The starting design was an antibody Fv modelled against Alba, an archaeal DNA/RNA-binding protein. All structures and binding effects described here were computed, and none was measured. Residues are numbered sequentially along each chain.

Target: MSEERRIIFIGKKPLHAYVRAVVMAMEEGERAIQLVARGATISRAVDVAEVCRRRNGHIAQGLPETVAIEHLECGSEELPTDEGKMRTVSVLKINLTGSGDVPQAEEE

Starting design: VH: QVQLVQSGAEVKKPGSSVKVSCKASGGDFSFSEISWVRQAPGQGLEYLGWIFPYNDNTKYNEKFKGRVTITADKSTSTAYMELSSLRSEDTAVYYCARETVFKLFPGDDSDYWGQGTMVTVSS VL: DVVMTQSPLSLPVTLGQPASISCRSSQSLVDLTGENFLYWFQQRPGQSPRRLIYKVKNRASGVPDRFSGSGSGTDFTLKISRVEAEDVGVYYCMQDFDDVPTFGQGTKLEIK

Predicted structure:
Amino acid sequence: MSEERRIIFIGKKPLHAYVRAVVMAMEEGERAIQLVARGATISRAVDVAEVCRRRNGHIAQGLPETVAIEHLECGSEELPTDEGKMRTVSVLKINLTGSGDVPQAEEE
Amino acid sequence: QVQLVQSGAEVKKPGSSVKVSCKASGGDFSFSEISWVRQAPGQGLEYLGWIFPYNDNTKYNEKFKGRVTITADKSTSTAYMELSSLRSEDTAVYYCARETVFKLFPGDDSDYWGQGTMVTVSS
Amino acid sequence: DVVMTQSPLSLPVTLGQPASISCRSSQSLVDLTGENFLYWFQQRPGQSPRRLIYKVKNRASGVPDRFSGSGSGTDFTLKISRVEAEDVGVYYCMQDFDDVPTFGQGTKLEIK
């Protein structure tokens, strides 16, 4: 069967908010993550994935020893605009998998 | 066509709770961020917290120390804010606001605000 | 806690003249991509707030081009090139860098 993955939607918030969401999910034992982004947030999803893979920055140091980008999937969805019209938008899904030990969090 | 309609004004005693509703119409409720902001008379804006209804992800202003609870009902496109252990300083207009989570098209940068709900806490 | 400090808190302006509002954050609002998470809101008398500027310099839909934002890191400015009567109200900066946004104290713009 296809693998079950925790979905994290990438929106307009700062990059570190999404990196922290990945860290927290993997600390809880959810090592299979899917990032989902639409339209203008697609580049941010790639940034999140690369920060996680490279363990770039303080927050990313809480990830498992290795985070791999396993699969990329692009497509289209029809979504309602604020005015109620349906429009086609691009979608990117990025599969991340963590492996190895999770560092123990230290105080401060 | 996006509208946010809030429940009516409330008068509460200290120590009680209030639950304000915010019904959204138009747009994509599940993929919107719904925020709650209050304004005491003659004062500035104060953020209470927000919810992402798709997965119920929530964040709260620590100032309220667990007195605030924000929920969403996707089936009715309605968000709720409950504030417990009310004090006189909680007297304020409470606003809900909706922001697009994704920037799908040029111009998808509008925010939408409810009309506000006056909550008066007096003995 | 990110504290947002505005100045001035009261800003009387002559019609047609420029106005400038300063906002300073207690910490940098820049994420790893170099974006600054600083927003400006307007609240006209008796109305709900509305967003004017997102991410420092980007005008929201329907906001006149006489409004502009600038700055980075911890220091930000909202400018109105020619104040009009409809610009009366209170202006707030807001950070959305932390999990929960915080507002500045507000700057009340009045016509002399």
């Amino acid at each position: 069967m296809s693998e079950e993955r925790r979905i994290i939607f990438i929106g307009k918030k700062p990059l570190h908010a999404y990196v922290r969401a990945v860290v927290m999910a993997m600390e809880e034992g959810e090592r299979a993550i899917q990032l989902v982004a639409r339209g203008a947030t697609i580049s941010r999803a790639v940034d999140v994935a690369e920060v996680c893979r490279r363990r770039n920055g303080h927050i990313a140091q809480g990830l498992p020893e290795t985070v791999a980008i396993e699969h990329l999937e692009c497509g289209s969805e029809e979504l309602p605009t604020d005015e109620g019209k349906m429009r086609t938008v691009s979608v990117l899904k990025i599969n991340l998998t963590g492996s190895g030990d999770v560092p123990q969090a230290e105080e401060e | 066509q996006v509208q946010l309609v809030q429940s009516g004004a409330e008068v509460k005693k200290p120590g009680s709770s209030v639950k304000v509703s915010c019904k959204a119409s138009g747009g994509d409720f599940s993929f919107s961020e719904i925020s709650w902001v209050r304004q005491a008379p003659g004062q500035g804006l104060e953020y209470l917290g927000w919810i992402f209804p798709y997965n119920d992800n929530t964040k709260y202003n620590e100032k309220f120390k667990g007195r605030v609870t924000i929920t969403a009902d996707k089936s009715t496109s309605t968000a709720y804010m409950e504030l417990s252990s009310l004090r006189s300083e909680d007297t304020a207009v409470y606003y809900c606001a909706r922001e697009t989570v994704f920037k799908l098209f040029p111009g998808d940068d509008s925010d939408y605000w409810g009309q506000g709900t006056m909550v008066t806490v007096s003995s | 806690d990110v504290v947002m400090t505005q100045s001035p808190l009261s800003l009387p302006v002559t019609l047609g003249q420029p106005a400038s509002i300063s906002c300073r954050s207690s910490q940098s609002l820049v994420d790893l991509t170099g974006e600054n998470f600083l927003y400006w809101f307007q609240q006209r008398p008796g109305q709900s707030p509305r967003r004017l500027i997102y991410k420092v310099k980007n005008r929201a839909s329907g906001v006149p081009d006489r409004f502009s934002g600038s700055g980075s890191g911890t220091d930000f400015t909202l400018k109105i090139s020619r104040v009009e009567a409809e610009d009366v109200g209170v202006y707030y900066c807001m950070q959305d860098f932390d999990d929960v946004p915080t507002f500045g104290q507000g700057t009340k713009l009045e016509i002399k």

The heavy-chain CDR-H3 loop stretched from Alba's K12 and A40 to the strand carrying R87 and V89. Heavy-chain aromatic rings surrounded target F9, while heavy-chain R98 and Y112 held target D82. The light chain covered target K13 through H16 and formed salt bridges with target R44.

## Variant 1: heavy-chain F105Y

Heavy-chain F105 lay against target T81, R87 and V89. Adding a hydroxyl was predicted to leave binding about level with the reference, meaning the best design so far. Of those partners, tyrosine kept only R87, suggesting some slack in this packing.

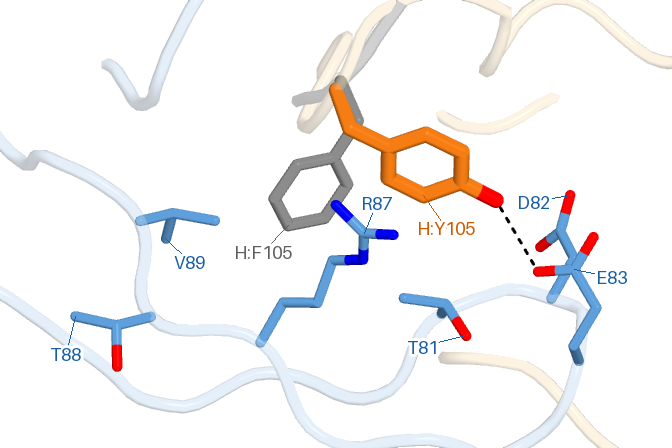
Heavy-chain F105Y, with the old side chain gray, the new one orange, and target residues including T81, R87 and V89 blue. Throughout, dashed lines are the polar contacts of just the one model drawn; some don't hold up in repeat predictions, and the text doesn't count them.

## Variant 2: heavy-chain Y54R/F105H

Heavy-chain Y54 touched target F9, and F105 covered the patch around target R87. Replacing both was computed to be neutral. Arginine still reached F9, while histidine only grazed R87. Heavy-chain L104 picked up contact with R87, perhaps compensating.

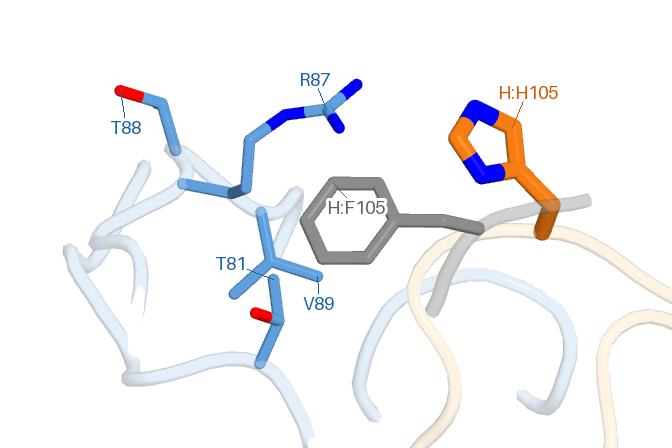
Heavy-chain F105H near target T81, R87 and V89.

## Variant 3: light-chain F97Y

In CDR-L3, light-chain F97 leaned on target H16 and hydrogen-bonded to it through the backbone. Predicted binding hardly moved with tyrosine. Both interactions survived, and the hydroxyl apparently added little.

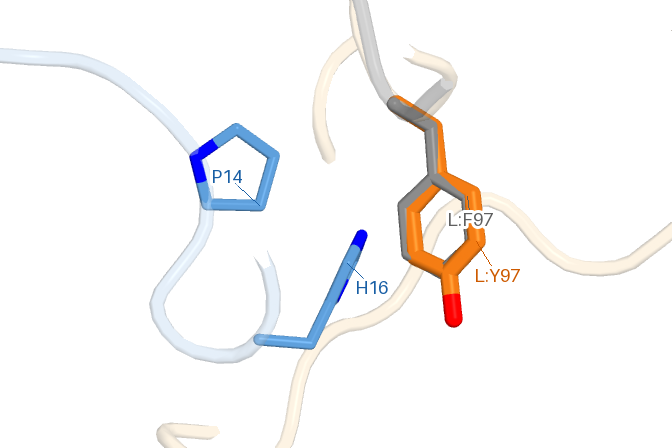
Light-chain F97Y beside target P14 and H16.

## Variant 4: heavy-chain E33Q/light-chain L32Y

Heavy-chain E33 formed a salt bridge with target K13, and light-chain L32 touched target L15. The mutations had no clear predicted effect. Tyrosine extended to target H16 and V51, but glutamine offered K13 only a hydrogen bond, and light-chain D31 lost its bridge to target R44. Gains and losses may have cancelled.

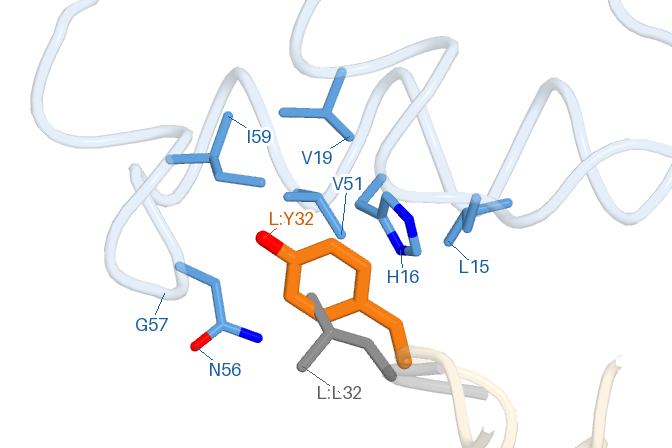
Light-chain L32Y among target L15, H16 and V51.

## Variant 5: heavy-chain T100N/F105Y

Heavy-chain T100 only brushed target K12, while F105 rested on target T81, R87 and V89. This pair was predicted to strengthen binding and became the reference.

Asparagine hydrogen-bonded to target D82 and, through its backbone, to K12. Tyrosine now bonded to both the side chain and backbone of D82. Since F105Y alone had been neutral, T100N probably mattered, by itself or by helping the tyrosine engage this acidic loop.

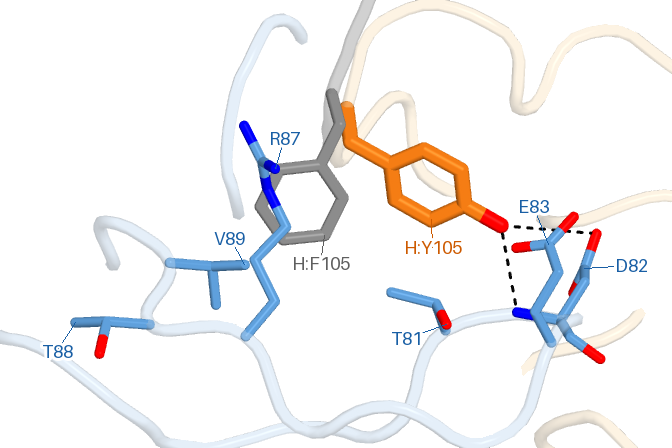
Heavy-chain F105Y with target T81, D82 and R87.

## Variant 6: heavy-chain N100W/light-chain T33D

Heavy-chain N100 linked target K12 and D82, and light-chain T33 touched target L15. The combination was computed to be unfavorable. Tryptophan lost both hydrogen bonds and neighboring loop contacts loosened, suggesting excess bulk. Aspartate paired with target R44 but approached the acidic D47, so either mutation could have contributed.

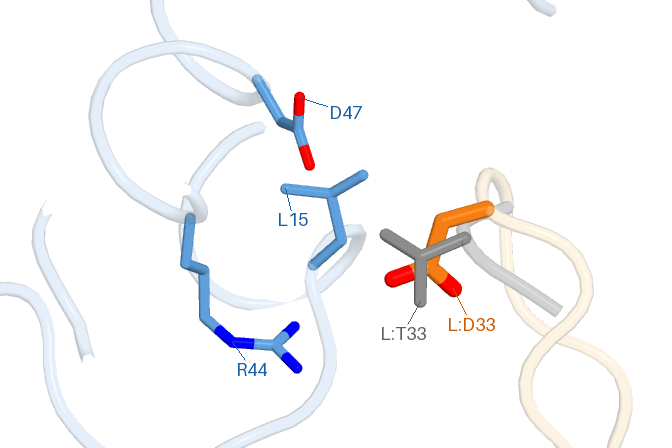
Light-chain T33D near target L15, R44 and D47.

## Variant 7: heavy-chain F31L/Y112E

Heavy-chain F31 contacted target F9, while Y112 packed against target D82 and hydrogen-bonded to it. Together, the mutations were predicted to impair binding. Leucine still touched F9, but glutamate had no lasting partner. Trading a hydrogen-bond donor for an acid near D82 was a plausible cause, though it was not tested alone.

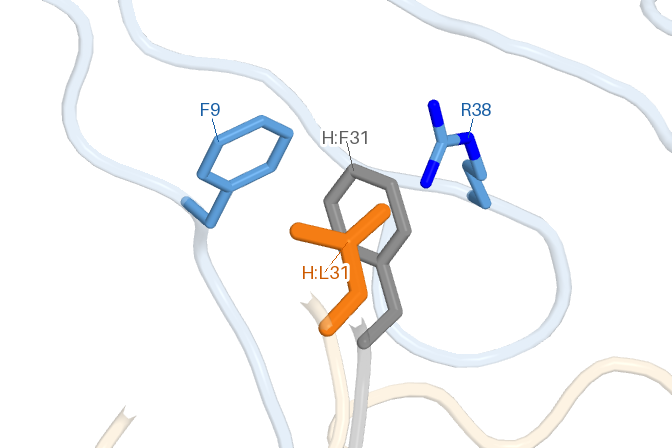
Heavy-chain F31L beside target F9 and R38.

## Variant 8: heavy-chain F31D/light-chain F97Y

These phenylalanines met target F9 and H16, respectively. Changing them was predicted to weaken binding. Aspartate exchanged F9 packing for a salt bridge to target R38, while tyrosine preserved the H16 contacts. F97Y had been neutral earlier, which pointed toward F31D as the cost in this setting.

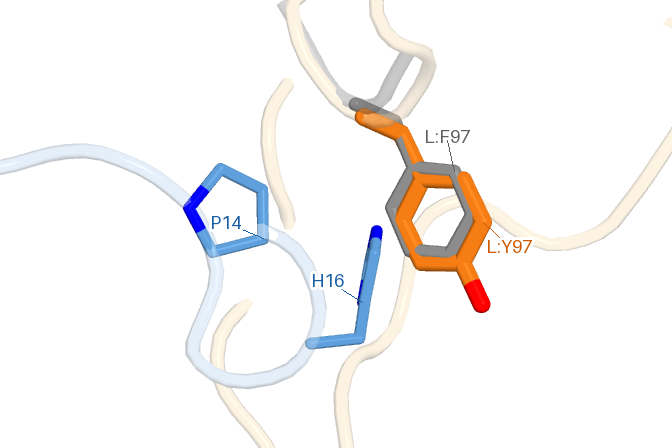
Light-chain F97Y with target P14 and H16.

## Variant 9: heavy-chain G27Q

In CDR-H1, heavy-chain G27 skimmed target T81 and D82. Giving it a side chain was computed to be unfavorable. Glutamine reached target P80, but heavy-chain R98 and N100 lost their polar links to D82. Glycine's small size or flexibility may have let that network settle.

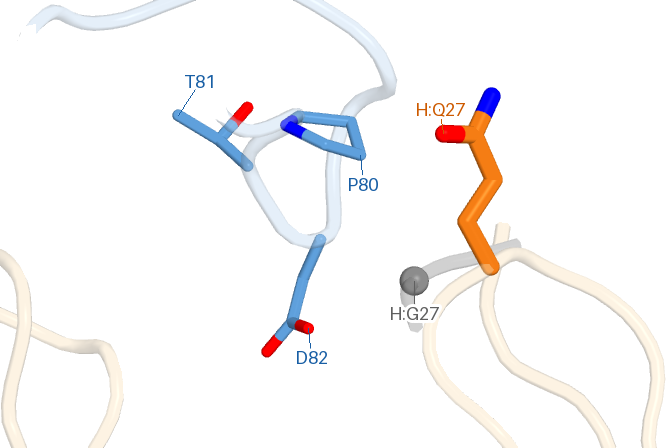
Heavy-chain G27Q beside target P80, T81 and D82.

## Variant 10: heavy-chain F31D/F102Y

Heavy-chain F31 touched target F9, and F102 nestled among target F9, I10, A37 and R38. Predicted binding stayed roughly unchanged. Aspartate again bridged to R38, while tyrosine made only glancing contacts. These contacts did not explain why F31D was tolerated here, but they cautioned against calling F31 essential.

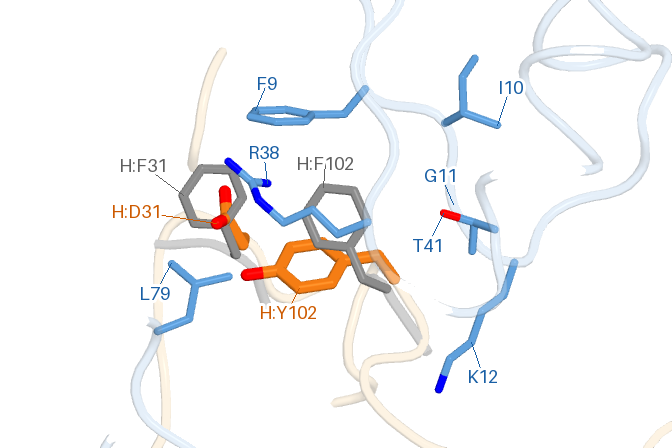
Heavy-chain F31D/F102Y around target F9, I10 and R38.

## Variant 11: heavy-chain K103A

Heavy-chain K103 lay against target A40, their backbones joined by a hydrogen bond. Trimming it to alanine was predicted to improve binding, and the mutation was carried forward.

Alanine kept the backbone bond and packed against target K12, which gained a salt bridge from heavy-chain D109. Removing a long, positive side chain beside that lysine probably eased crowding or repulsion, enough to outweigh lost hydrogen bonds to target D82.

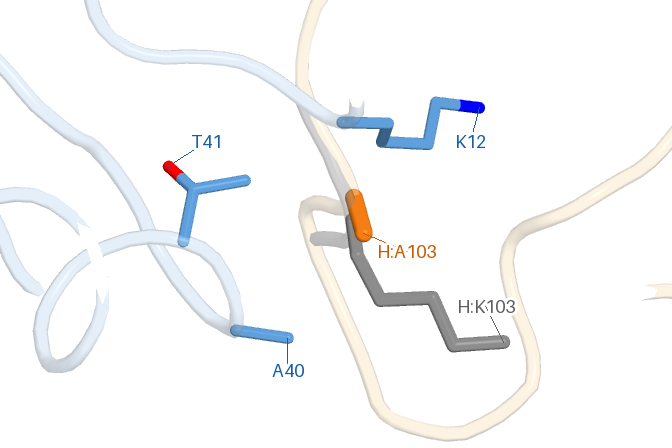
Heavy-chain K103A near target K12, A40 and T41.

## Variant 12: heavy-chain Y54F/F102E

Both heavy-chain rings touched target F9, and F102 also met target I10 and R38. The variant was predicted to weaken binding. F54 made no stable contact, and E102 only grazed the surface, forming no salt bridge with R38. Lost packing around F9 was the likely cost, with each mutation's share unresolved.

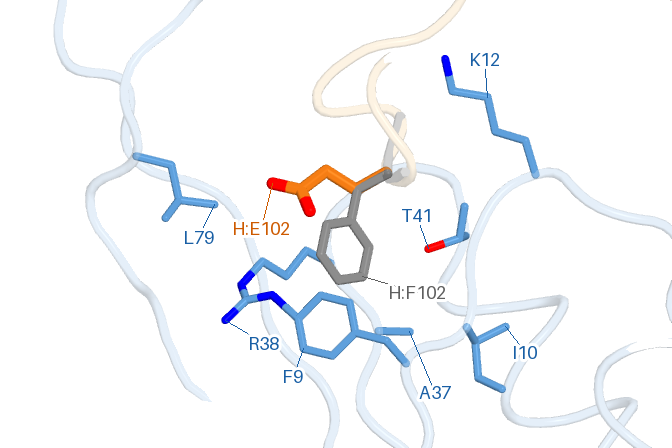
Heavy-chain F102E among target F9, K12, R38 and L79.

## Variant 13: light-chain F97Y

Light-chain F97 still rested on target H16 in the updated reference. Tyrosine was again computed to be neutral. It retained the packing and backbone bond, suggesting that either ring served.

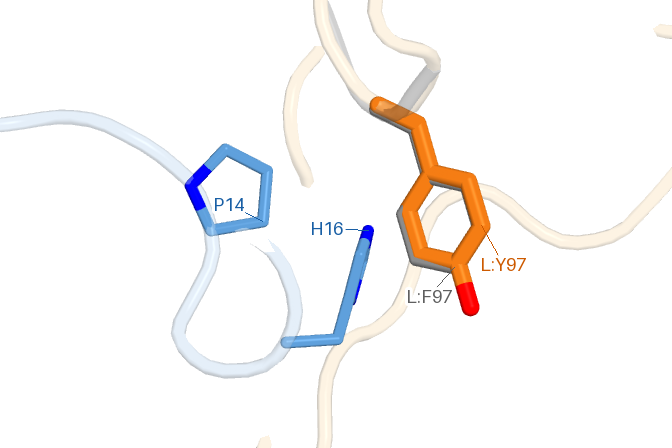
Light-chain F97Y next to target P14 and H16.

## Variant 14: heavy-chain A103D/light-chain F37D

Heavy-chain A103 contacted target K12 and A40, while light-chain F37 covered target K13 and P14. The two aspartates were predicted to impair binding severely.

Heavy-chain D103 gained a salt bridge to K12 as D109 lost its own. Light-chain D37 no longer packed against K13, and light-chain D31 lost its bond to the target L15 backbone. The pair seemed to sacrifice close fit while merely swapping charge partners.

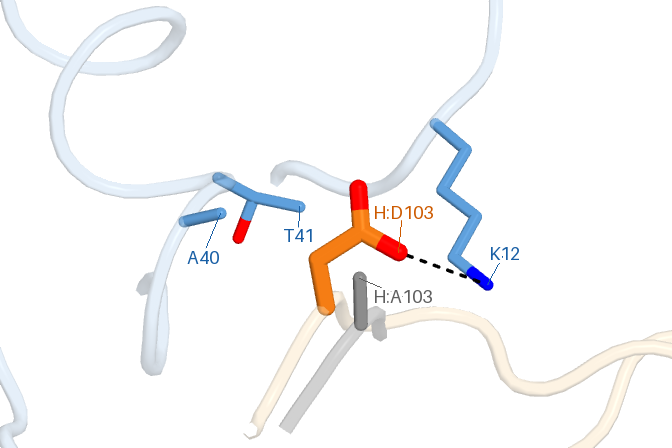
Heavy-chain A103D beside target K12, A40 and T41.

## Variant 15: heavy-chain V101F/light-chain K57S

Heavy-chain V101 shared a backbone hydrogen bond with target K12, and light-chain K57 had no persistent target contact. The pair was computed to be favorable and became the reference.

Phenylalanine kept that bond and spread over target F9, I10 and G11, while light-chain D96 gained a salt bridge to target K13. Serine stayed out of contact. The added packing was a plausible explanation, but removing a positive charge could also have helped, and neither mutation was tested alone.

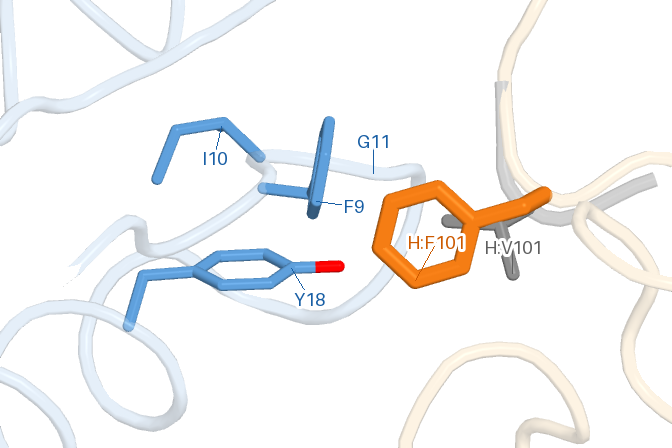
Heavy-chain V101F with target F9, I10 and G11.

## Variant 16: light-chain T33V/F97Y

Light-chain T33 touched target L15 and D47, and F97 touched target H16. The mutations made little predicted difference, so the reference stayed. Both residues kept their partners, as might be expected from their similar shapes.

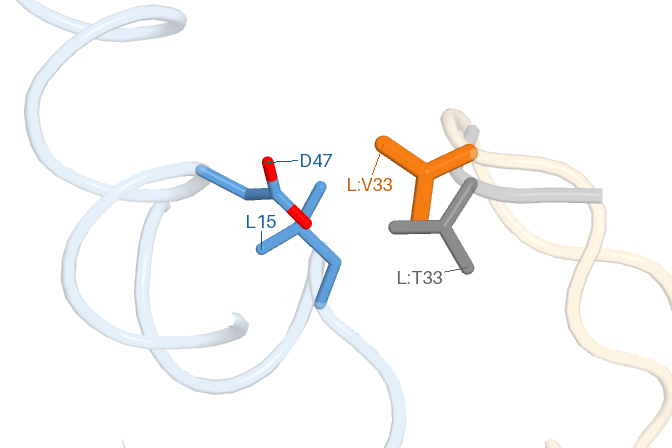
Light-chain T33V near target L15 and D47.

## The resulting design

Variant 15 was the best overall, carrying heavy-chain T100N/V101F/K103A/F105Y and light-chain K57S. Together these were predicted to strengthen binding greatly over the start, with a confidently modelled interface.

Final design: VH: QVQLVQSGAEVKKPGSSVKVSCKASGGDFSFSEISWVRQAPGQGLEYLGWIFPYNDNTKYNEKFKGRVTITADKSTSTAYMELSSLRSEDTAVYYCARENFFALYPGDDSDYWGQGTMVTVSS VL: DVVMTQSPLSLPVTLGQPASISCRSSQSLVDLTGENFLYWFQQRPGQSPRRLIYKVSNRASGVPDRFSGSGSGTDFTLKISRVEAEDVGVYYCMQDFDDVPTFGQGTKLEIK

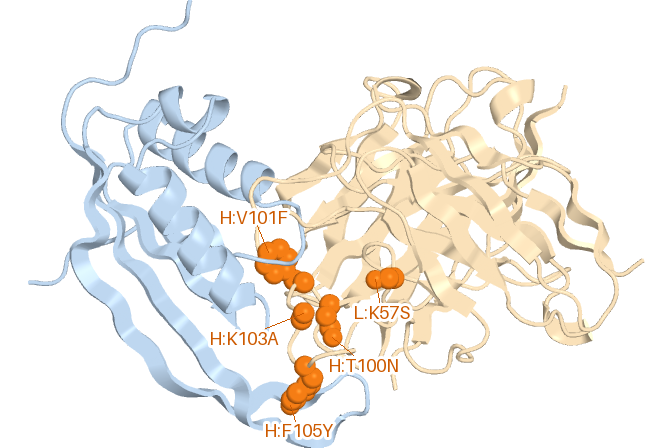
The final complex, with Alba pale blue, the antibody pale orange and the mutated side chains as orange spheres.

## What Alba wants from a binder

The predictions favored an interface centered on heavy-chain CDR-H3. Phenylalanines at 101 and 102 covered the surface around target F9, while a small, uncharged residue at 103 suited the space beside target K12. Backbone bonds from 101 and 103 anchored the loop. Heavy-chain N100 and Y105 were favored as a pair, and R98 and Y112 supplied a positive charge and a hydrogen-bond donor for target D82, with G27 leaving room nearby.

On the light chain, the best model kept an aromatic at 37 against target K13 and P14, and acids at 31 and 35 facing target R44. Either phenylalanine or tyrosine served at 97.

The predictions disfavored bulk at heavy-chain 27, along with variants carrying tryptophan at heavy-chain 100 or acids in place of heavy-chain F102, heavy-chain Y112 or light-chain F37, although those mutations all came in pairs. Even on this basic surface, a new salt bridge did not reliably improve predicted binding when it came at the expense of packing or hydrogen bonds.